Recognition of a Roadblock/LAMTOR2 domain protein by a designed nanobody

The target was a Roadblock/LAMTOR2 domain-containing protein from a Xanthomonadales bacterium. Its site brought together helices near both ends of the chain with neighbouring strands and loops. The binder was a nanobody of 118 residues.

Target sequence: MSEKDLLVELKRVLNDYLGNVSSTESVFIATLDGHLLLDRSRFEHPLGQVSPMAGSVLGISETLASQLLKQTLQDNIVIMDKNILGLFKVQDKEDSLFFGVICDRLVNLGKMITFAKITTKEINKVLDEQNLM

Starting nanobody: EVQLVESGGGLVQPGGSLRLSCAASGYTGSIYSMGWYRQAPGKGREFVAAILGGIVTVYADSVKGRFTISRDNSKNTVYLQMNSLRAEDTAVYYCAARLDERTEEYYWGQGTQVTVSS

The two are predicted to dock like this:
């Protein structure tokens, strides 16, 4: 498998999310350092700027969960006046990826989260086939 | 303009090991991916390995389990550790870099010869 083949597979996974959650405006995959790896949008957002800030939000939330509440962060949801931003860890390890979603503010939150969990599992499946095989 | 400098090629016996290095310079911002391609005489250039965002690795099937791509902490230098080398690994190895996922523009090094022979 080449780099291009990997990116084609990941783009398909992102497109599946867009198809399943119609109020989605953007989806992206980034590193916890905020490096944007891949995105797909119905509406343009400044994802090059959003992803580094989103990585910081996840890092701070993880510290809160683990150090203060002695729990593992699952997901992070940021509710704004026009949009909801969801940040979903792809893996539970250091130096991992996260899946980001920007939806309309009126999105069904349960649907947004449910399909995001499916999507993180699919991303892991694609990456595991590359790294373990 | 981006400059890629490879090193570490040479002659080695089958079953041996080599480590290639590629240092990148002459750019601003971050590099989207760095990796290695190879070209044997009379053949097309084929993908070997890449590292995306400094953490996501991908390998050609022919080298999985034998080659390992890695980077240093600066993210400007990548390495290809080649173990259990075989005669079919003989090729010129080229470092390649991409600055952005949305462009298919690659920057190439000049190549380093790897020869696996008895």
């Amino acid at each position: 498998m080449s780099e291009k083949d990997l990116l084609v597979e990941l783009k398909r996974v992102l497109n599946d999310y867009l198809g399943n959650v119609s109020s989605t405006e953007s989806v992206f995959i980034a590193t916890l350092d905020g490096h944007l790896l891949l995105d797909r949008s119905r509406f343009e957002h400044p994802l090059g700027q959003v992803s580094p800030m989103a990585g910081s939000v996840l890092g701070i939330s993880e510290t809160l969960a683990s150090q203060l509440l002695k729990q593992t962060l699952q997901d992070n949801i940021v509710i704004m006046d026009k949009n909801i931003l969801g940040l979903f860890k792809v893996q539970d390890k250091e130096d991992s990826l996260f899946f980001g979603v920007i939806c309309d503010r009126l999105v069904n939150l349960g649907k947004m989260i449910t399909f995001a969990k499916i999507t993180t599992k699919e991303i892991n499946k694609v990456l595991d086939e590359q790294n373990l095989m | 303009e981006v400059q890629l400098v490879e090193s570490g090629g040479g002659l080695v016996q089958p079953g041996g090991s080599l480590r290639l290095s590629c240092a990148a310079s002459g750019y601003t911002g971050s590099i989207y991916s760095m990796g290695w391609y190879r070209q044997a005489p009379g053949k097309g250039r084929e993908f070997v390995a890449a590292i995306l965002g400094g953490i996501v690795t991908v390998y050609a099937d022919s080298v999985k389990g034998r080659f390992t791509i890695s980077r240093d902490n600066s993210k400007n230098t990548v390495y290809l550790q080649m173990n259990s080398l075989r005669a079919e690994d003989t090729a010129v190895y080229y470092c390649a870099a991409r600055l952005d996922e949305r462009t298919e523009e690659y920057y190439w090094g000049q190549g380093t010869q790897v020869t696996v022979s008895s």

The site offered nonpolar side chains, including Leu6, Leu7, Leu37 and Leu97, among polar ones such as Thr31, His35 and Gln130 and the acidic Glu3 and Asp39. The nanobody met it with its three binding loops, CDR1 to CDR3, and part of its framework. Each variant was made from, and compared with, the best design so far, called the reference. All structures and outcomes came from computed models of the interface, not from measurement.

The mutations p.Tyr32Leu in CDR1 and p.Leu52Val in CDR2 made for an essentially unchanged binder in the predictions. Binder Tyr32 had rested against target Leu7 and Leu37 and hydrogen-bonded to the Leu37 backbone; leucine kept only the packing with Leu37. Binder Val52 stayed against target Glu3 but exchanged Leu7 for Leu6 and Leu37. Elsewhere, binder Lys75 lost a salt bridge to target Asp33, while binder Lys64 and Tyr106 gained hydrogen bonds. Gains and losses may have cancelled, and the starting design remained the reference.

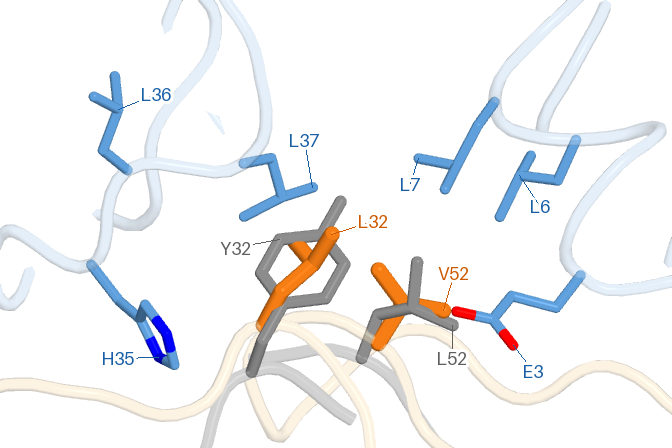
The mutations p.Tyr32Leu and p.Leu52Val, with old side chains in gray, new ones in orange, and target residues including Glu3, Leu7 and Leu37 in blue. The close-ups each come from a single predicted structure, whose polar contacts are dashed; a bond that most other predictions lack is treated as absent in the text.

Versus the reference, the CDR2 variant with p.Val56Ala and p.Val58Ile was predicted to be much the weaker binder. Binder Val56 had touched target Leu97, and binder Val58 had fitted among target Met1, Glu3 and Gln130. The variant could not be placed reliably on the target, so its contacts were unknown. Lost packing at one position or crowding at the other could have been responsible.

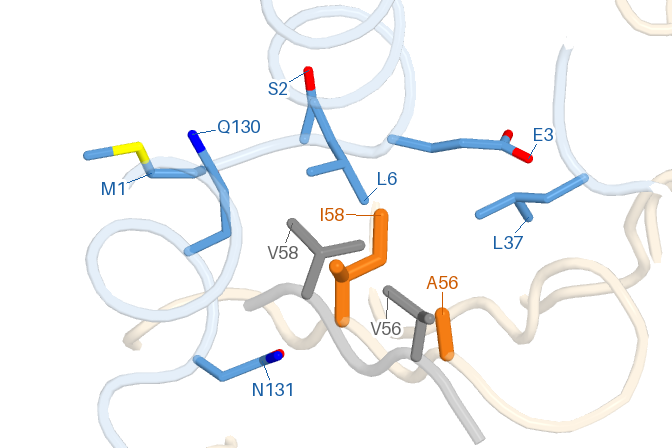
The mutations p.Val56Ala and p.Val58Ile, shown with target Met1, Glu3 and Gln130.

After p.Tyr32Phe and p.Gly53Ile, the binder showed a predicted gain in affinity. Binder Phe32 gave up the tyrosine's hydrogen bond but still lay against target Leu7 and Leu37. In CDR2, Gly53 had only grazed target Thr31, His35 and Leu37, whereas isoleucine packed against them, plausibly filling space that glycine left empty. Although binder Ile55 lost touch with target Ser96, both mutations passed into the new reference.

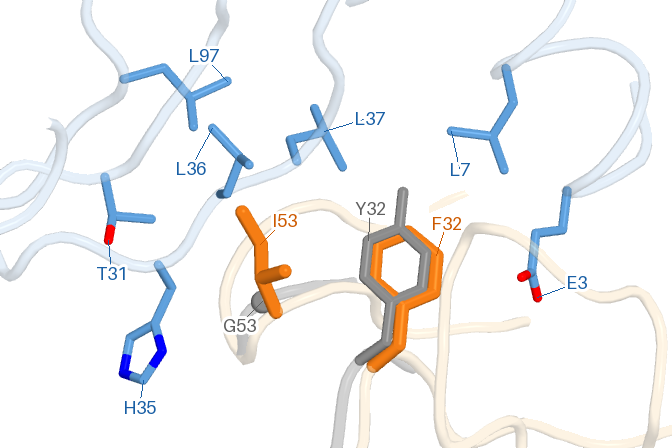
The mutations p.Tyr32Phe and p.Gly53Ile, shown with target Leu7, Thr31, His35 and Leu37.

Together, p.Ser30Tyr in CDR1 and p.Tyr106Lys in CDR3 made for a better predicted binder. Binder Ser30 had made no lasting contact, but tyrosine reached target His35, whose flat ring suits an aromatic partner. Binder position 106 went from brushing target Glu3 to having no regular partner, and binder Ala50 settled against that glutamate. The new ring contact was a likely contributor, though neither mutation was tested alone. Both were carried forward.

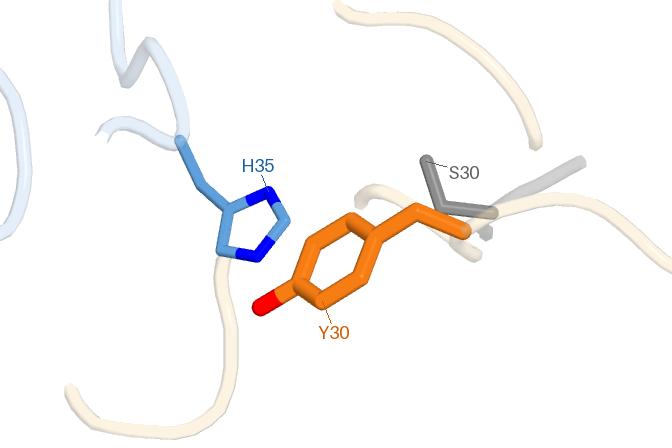
The mutation p.Ser30Tyr beside target His35.

The variant with p.Tyr30Asn and p.Thr57Gln was modelled as a weaker binder than this reference. Binder Asn30 still touched target His35 and added a hydrogen bond to it. In CDR2, however, Thr57 had hydrogen-bonded to target Asn131, and the longer glutamine merely skimmed Gln130 and Asn131. The cost could have come from losing that bond, the aromatic surface, or both.

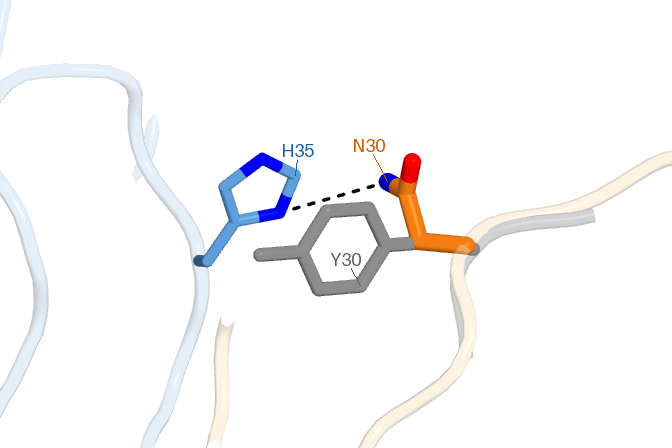
The mutation p.Tyr30Asn beside target His35.

With p.Tyr30Gly and p.Ile55Phe, the binder showed a loss in computed affinity. Glycine left target His35 without its partner at binder position 30. In CDR2, Phe55 kept the isoleucine's contacts with target Thr31, Asp95 and Leu97 and added Ser96. Binder Glu101 also moved away from the like charge of target Asp39 and formed a salt bridge with target Lys11. These apparent gains did not suffice, perhaps because the missing tyrosine mattered more.

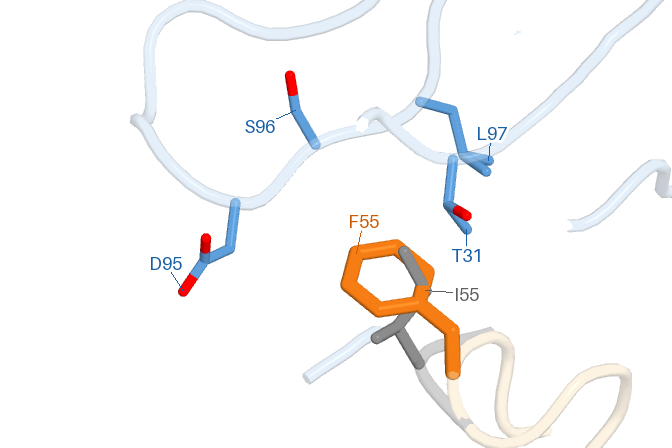
The mutation p.Ile55Phe among target Thr31, Asp95, Ser96 and Leu97.

On its own, p.Phe32Met made for a worse binder in the predictions. The binder's phenyl ring had rested on target Leu37, while the flexible methionine made only glancing contact with Leu36 and Leu37. The salt bridge from binder Arg98 to target Glu3 also disappeared, suggesting that firm packing at position 32 helped to seat other parts of the interface.

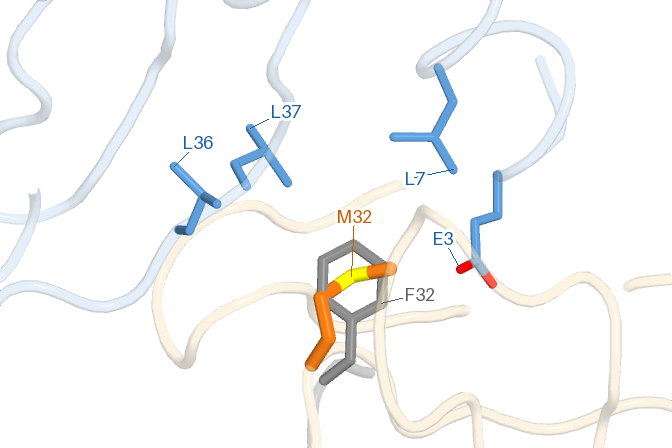
The mutation p.Phe32Met, shown with target Glu3, Leu7, Leu36 and Leu37.

Compared with the reference, the variant carrying p.Phe32Ile and p.Arg98Val was expected to bind far more weakly. It replaced both the ring that lay on target Leu37 and the CDR3 arginine that paired with target Glu3, and no dependable bound arrangement emerged. Valine cannot balance a carboxylate's charge, but its share of the loss could not be separated from that of the isoleucine.

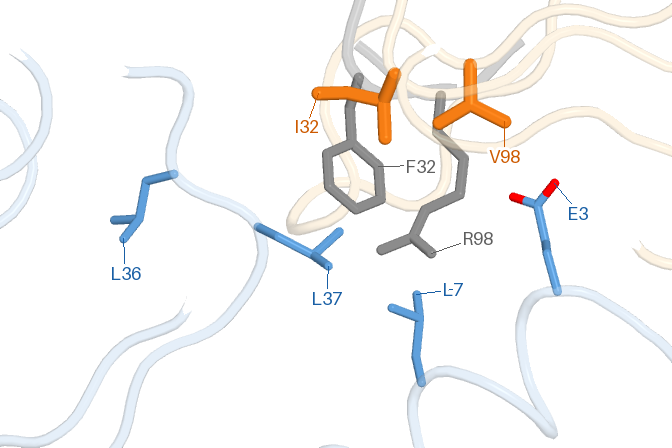
The mutations p.Phe32Ile and p.Arg98Val, shown with target Glu3, Leu7 and Leu37.

After p.Phe32Ala and p.Leu52Val, predicted affinity fell steeply, and the binder's position on the target became uncertain. In the reference, binder Phe32 and Leu52 had shared target Leu37, with Leu52 also reaching target Glu3 and Leu7. Valine at 52 had been tolerated earlier alongside leucine at 32, so the likelier difficulty was the very small alanine, or the combined loss of nonpolar bulk.

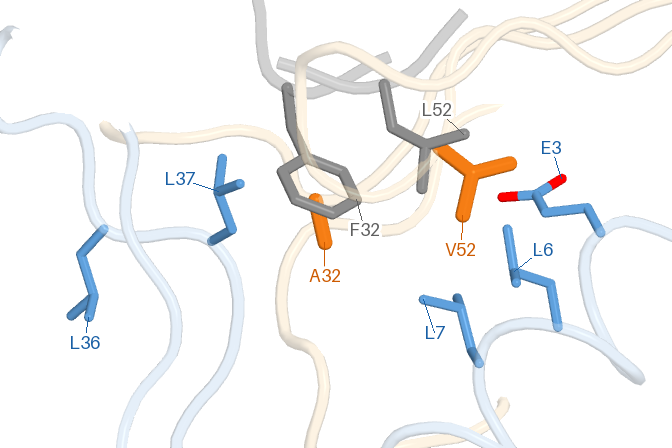
The mutations p.Phe32Ala and p.Leu52Val, shown with target Glu3, Leu6, Leu7 and Leu37.

The pair p.Tyr30Ser and p.Ile53Gly made for a far worse modelled binder. Both restored starting residues: binder Ser30 scarcely reached target His35, and binder Gly53 only brushed target Thr31 and Leu37. Binder Leu52 also slipped off target Leu37, and binder Arg102 lost its salt bridge to target Asp39. The larger side chains thus appeared jointly to steady contacts beyond their own.

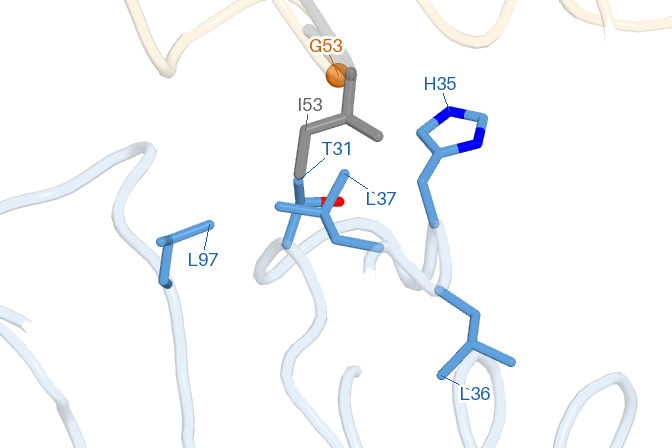
The mutation p.Ile53Gly, shown with target Thr31, His35 and Leu37.

Versus the reference, the p.Phe32Tyr variant was predicted to be about an equally good binder. Tyrosine kept the packing against target Leu37 and recovered the hydrogen bond to its backbone, while binder Ile55 gained contact with target Met133. The bond may only have repaid the cost of removing water from the hydroxyl. Phenylalanine was retained, and the tie suggested that the earlier gain from p.Tyr32Phe with p.Gly53Ile had owed more to position 53.

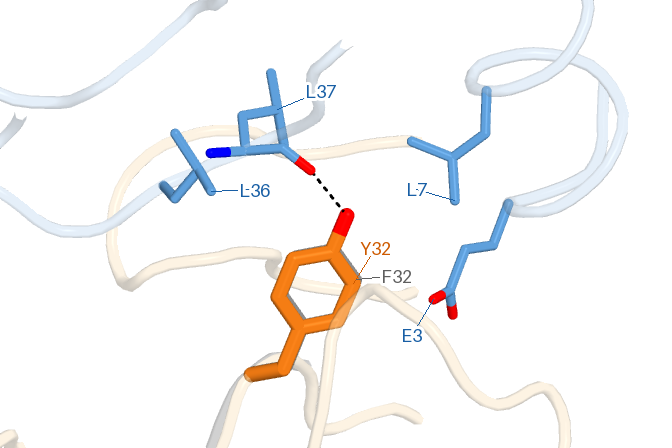
The mutation p.Phe32Tyr, shown with target Leu7, Leu36 and Leu37.

After p.Ile53Val, the binder showed a gain in predicted affinity over the reference. Valine, one carbon smaller, still packed against target Thr31 and Leu37 but no longer against His35, and binder Ile55 regained target Ser96. Taken with the glycine variants, this suggested a shallow space that rewarded filling but held valine more comfortably than isoleucine. The variant became the reference.

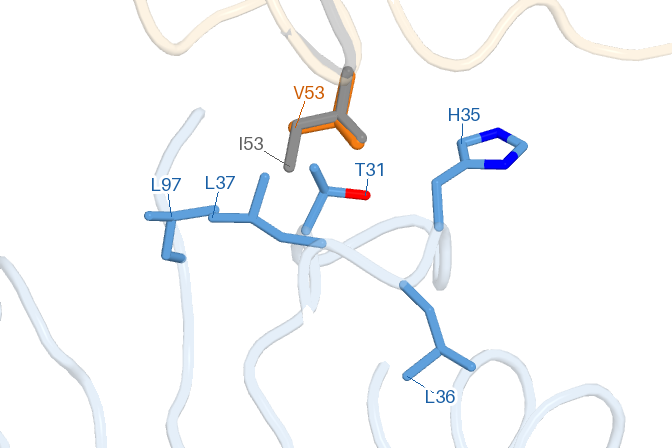
The mutation p.Ile53Val, shown with target Thr31, His35, Leu37 and Leu97.

In CDR1, p.Ser33Asn made for a much worse predicted binder. Serine and asparagine both hydrogen-bonded to target Glu3, so the local contact did not explain the size of the loss. Binder Arg102 did lose its salt bridge to target Asp39, possibly because accommodating the larger amide displaced the neighbouring loop.

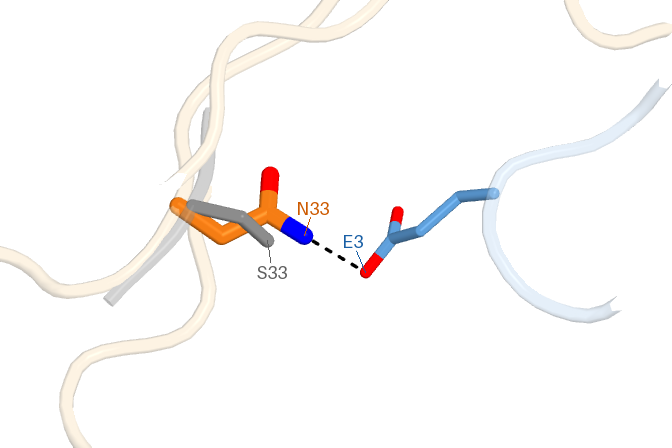
The mutation p.Ser33Asn beside target Glu3.

The variant with p.Tyr30Glu and p.Phe32Trp was computed to be a weaker binder than the reference. Binder Glu30 still touched target His35, and binder Trp32 kept target Leu7 and Leu37 while adding a hydrogen bond to the Leu36 backbone. The contacts offered no clear cause. An extra negative charge facing an acidic site, or the bulk of the indole, might have been unfavorable.

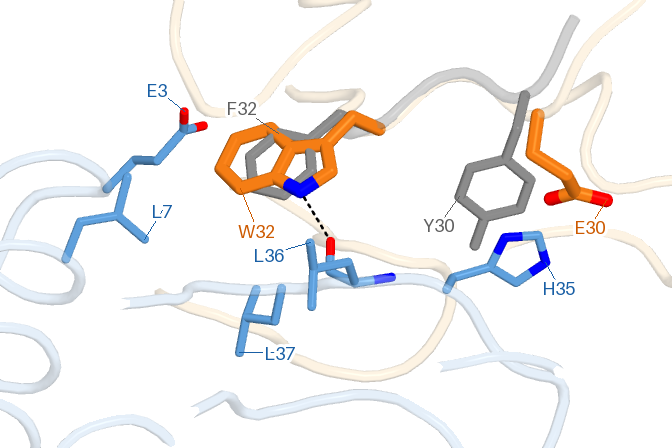
The mutations p.Tyr30Glu and p.Phe32Trp, shown with target Leu7, His35, Leu36 and Leu37.

Following p.Tyr30Glu and p.Val58Phe, the binder showed a large loss in expected affinity, and modelling gave no trustworthy complex. Binder Tyr30 had lain against target His35, and binder Val58 had nestled among target Met1, Glu3, Leu6 and Gln130. Since Glu30 had been compatible with a defined complex in the preceding variant, a phenyl ring too large for the valine's niche was the more plausible cause.

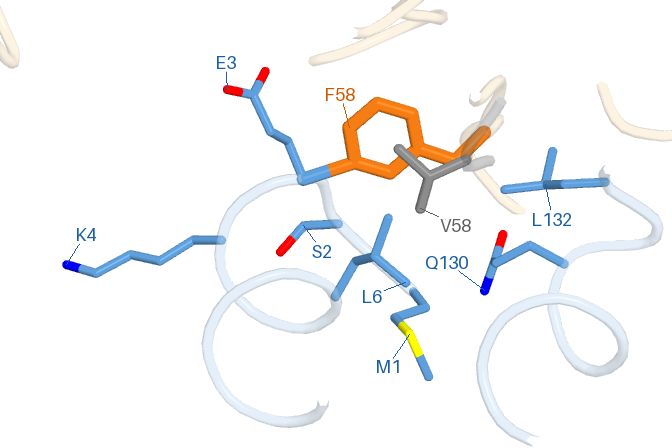
The mutation p.Val58Phe, shown with target Met1, Glu3, Leu6 and Gln130.

Taken alone, p.Val58Ile made for a worse binder as modelled. Isoleucine kept target Glu3, Leu6 and Gln130 but touched Ser2 in place of Met1. Binder Phe47 and Ala50 came away from target Glu3, and the binder's framework residue Asp61 lost its hydrogen bond to the backbone of target Met1. A single added carbon seemed enough to nudge the target's amino terminus out of place.

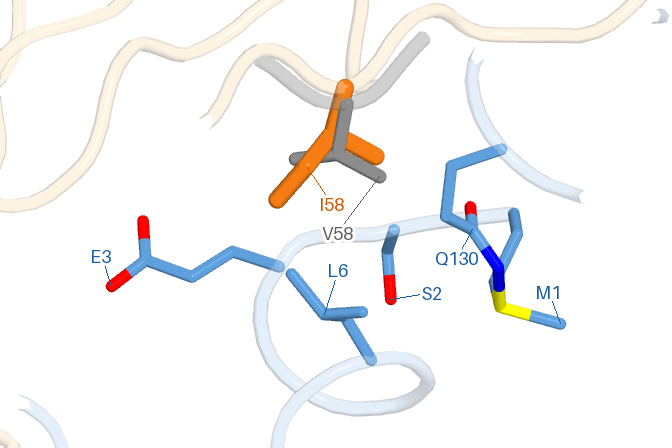
The mutation p.Val58Ile among target Met1, Ser2, Glu3, Leu6 and Gln130.

Versus the reference, the variant combining p.Val58Ile with p.Arg102Val was predicted to be by far the weaker binder. The same losses around the target's amino terminus recurred, and binder Ile58 also parted from target Gln130. In CDR3, Val102 found no stable partner where arginine had paired with target Asp39. The fall was greater than with p.Val58Ile alone, which pointed to a contribution from that salt bridge.

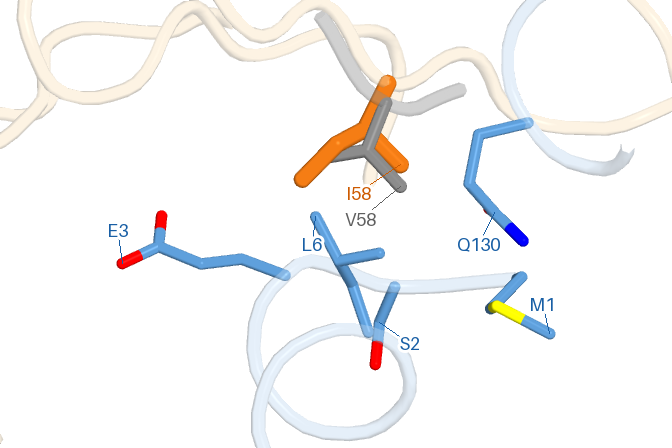
The mutation p.Val58Ile in the double variant, shown with target Met1, Ser2, Glu3, Leu6 and Gln130.

The best design overall was therefore the reference established by p.Ile53Val. Relative to the start it carried p.Ser30Tyr, p.Tyr32Phe, p.Gly53Val and p.Tyr106Lys. It was predicted to bind far better than the starting nanobody, and its interface was modelled with confidence.

Final nanobody: EVQLVESGGGLVQPGGSLRLSCAASGYTGYIFSMGWYRQAPGKGREFVAAILVGIVTVYADSVKGRFTISRDNSKNTVYLQMNSLRAEDTAVYYCAARLDERTEEKYWGQGTQVTVSS

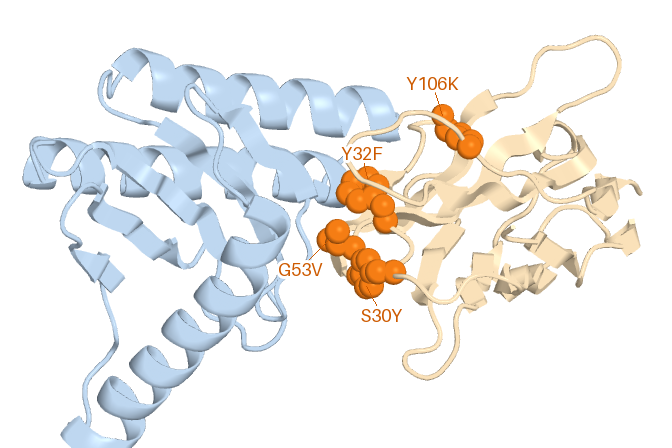
The whole final complex, with the target in pale blue, the binder in pale orange, and side chains that differ from the start as orange spheres.

Against this target, the predictions favored closely fitted nonpolar side chains around target Leu37. Binder position 32 was served about equally by phenylalanine and tyrosine, with Leu52 alongside, although leucine at 32 paired with valine at 52 had matched the starting design. Valine was the preferred residue at binder position 53, against target Thr31 and Leu37, and at binder position 58, against the target's amino terminus. At the edges, the favored design placed Tyr30 on target His35 and binder Ile55 and Val56 on target Leu97, though these positions were only varied together with others. The target's acids were best met by the binder's small Ser33 and positive Arg98 at target Glu3, and by binder Arg102 at target Asp39.

The predictions disfavored enlarging binder Val58, putting asparagine at 33 and putting methionine at 32. They also went against combinations that stripped bulk from positions 30, 32 or 53 down to glycine, alanine or serine, or replaced either arginine with valine. An added hydrogen bond was no assurance of a predicted gain: the favored side chains were those that fitted the available space and left the salt bridges to target Glu3 and Asp39 intact.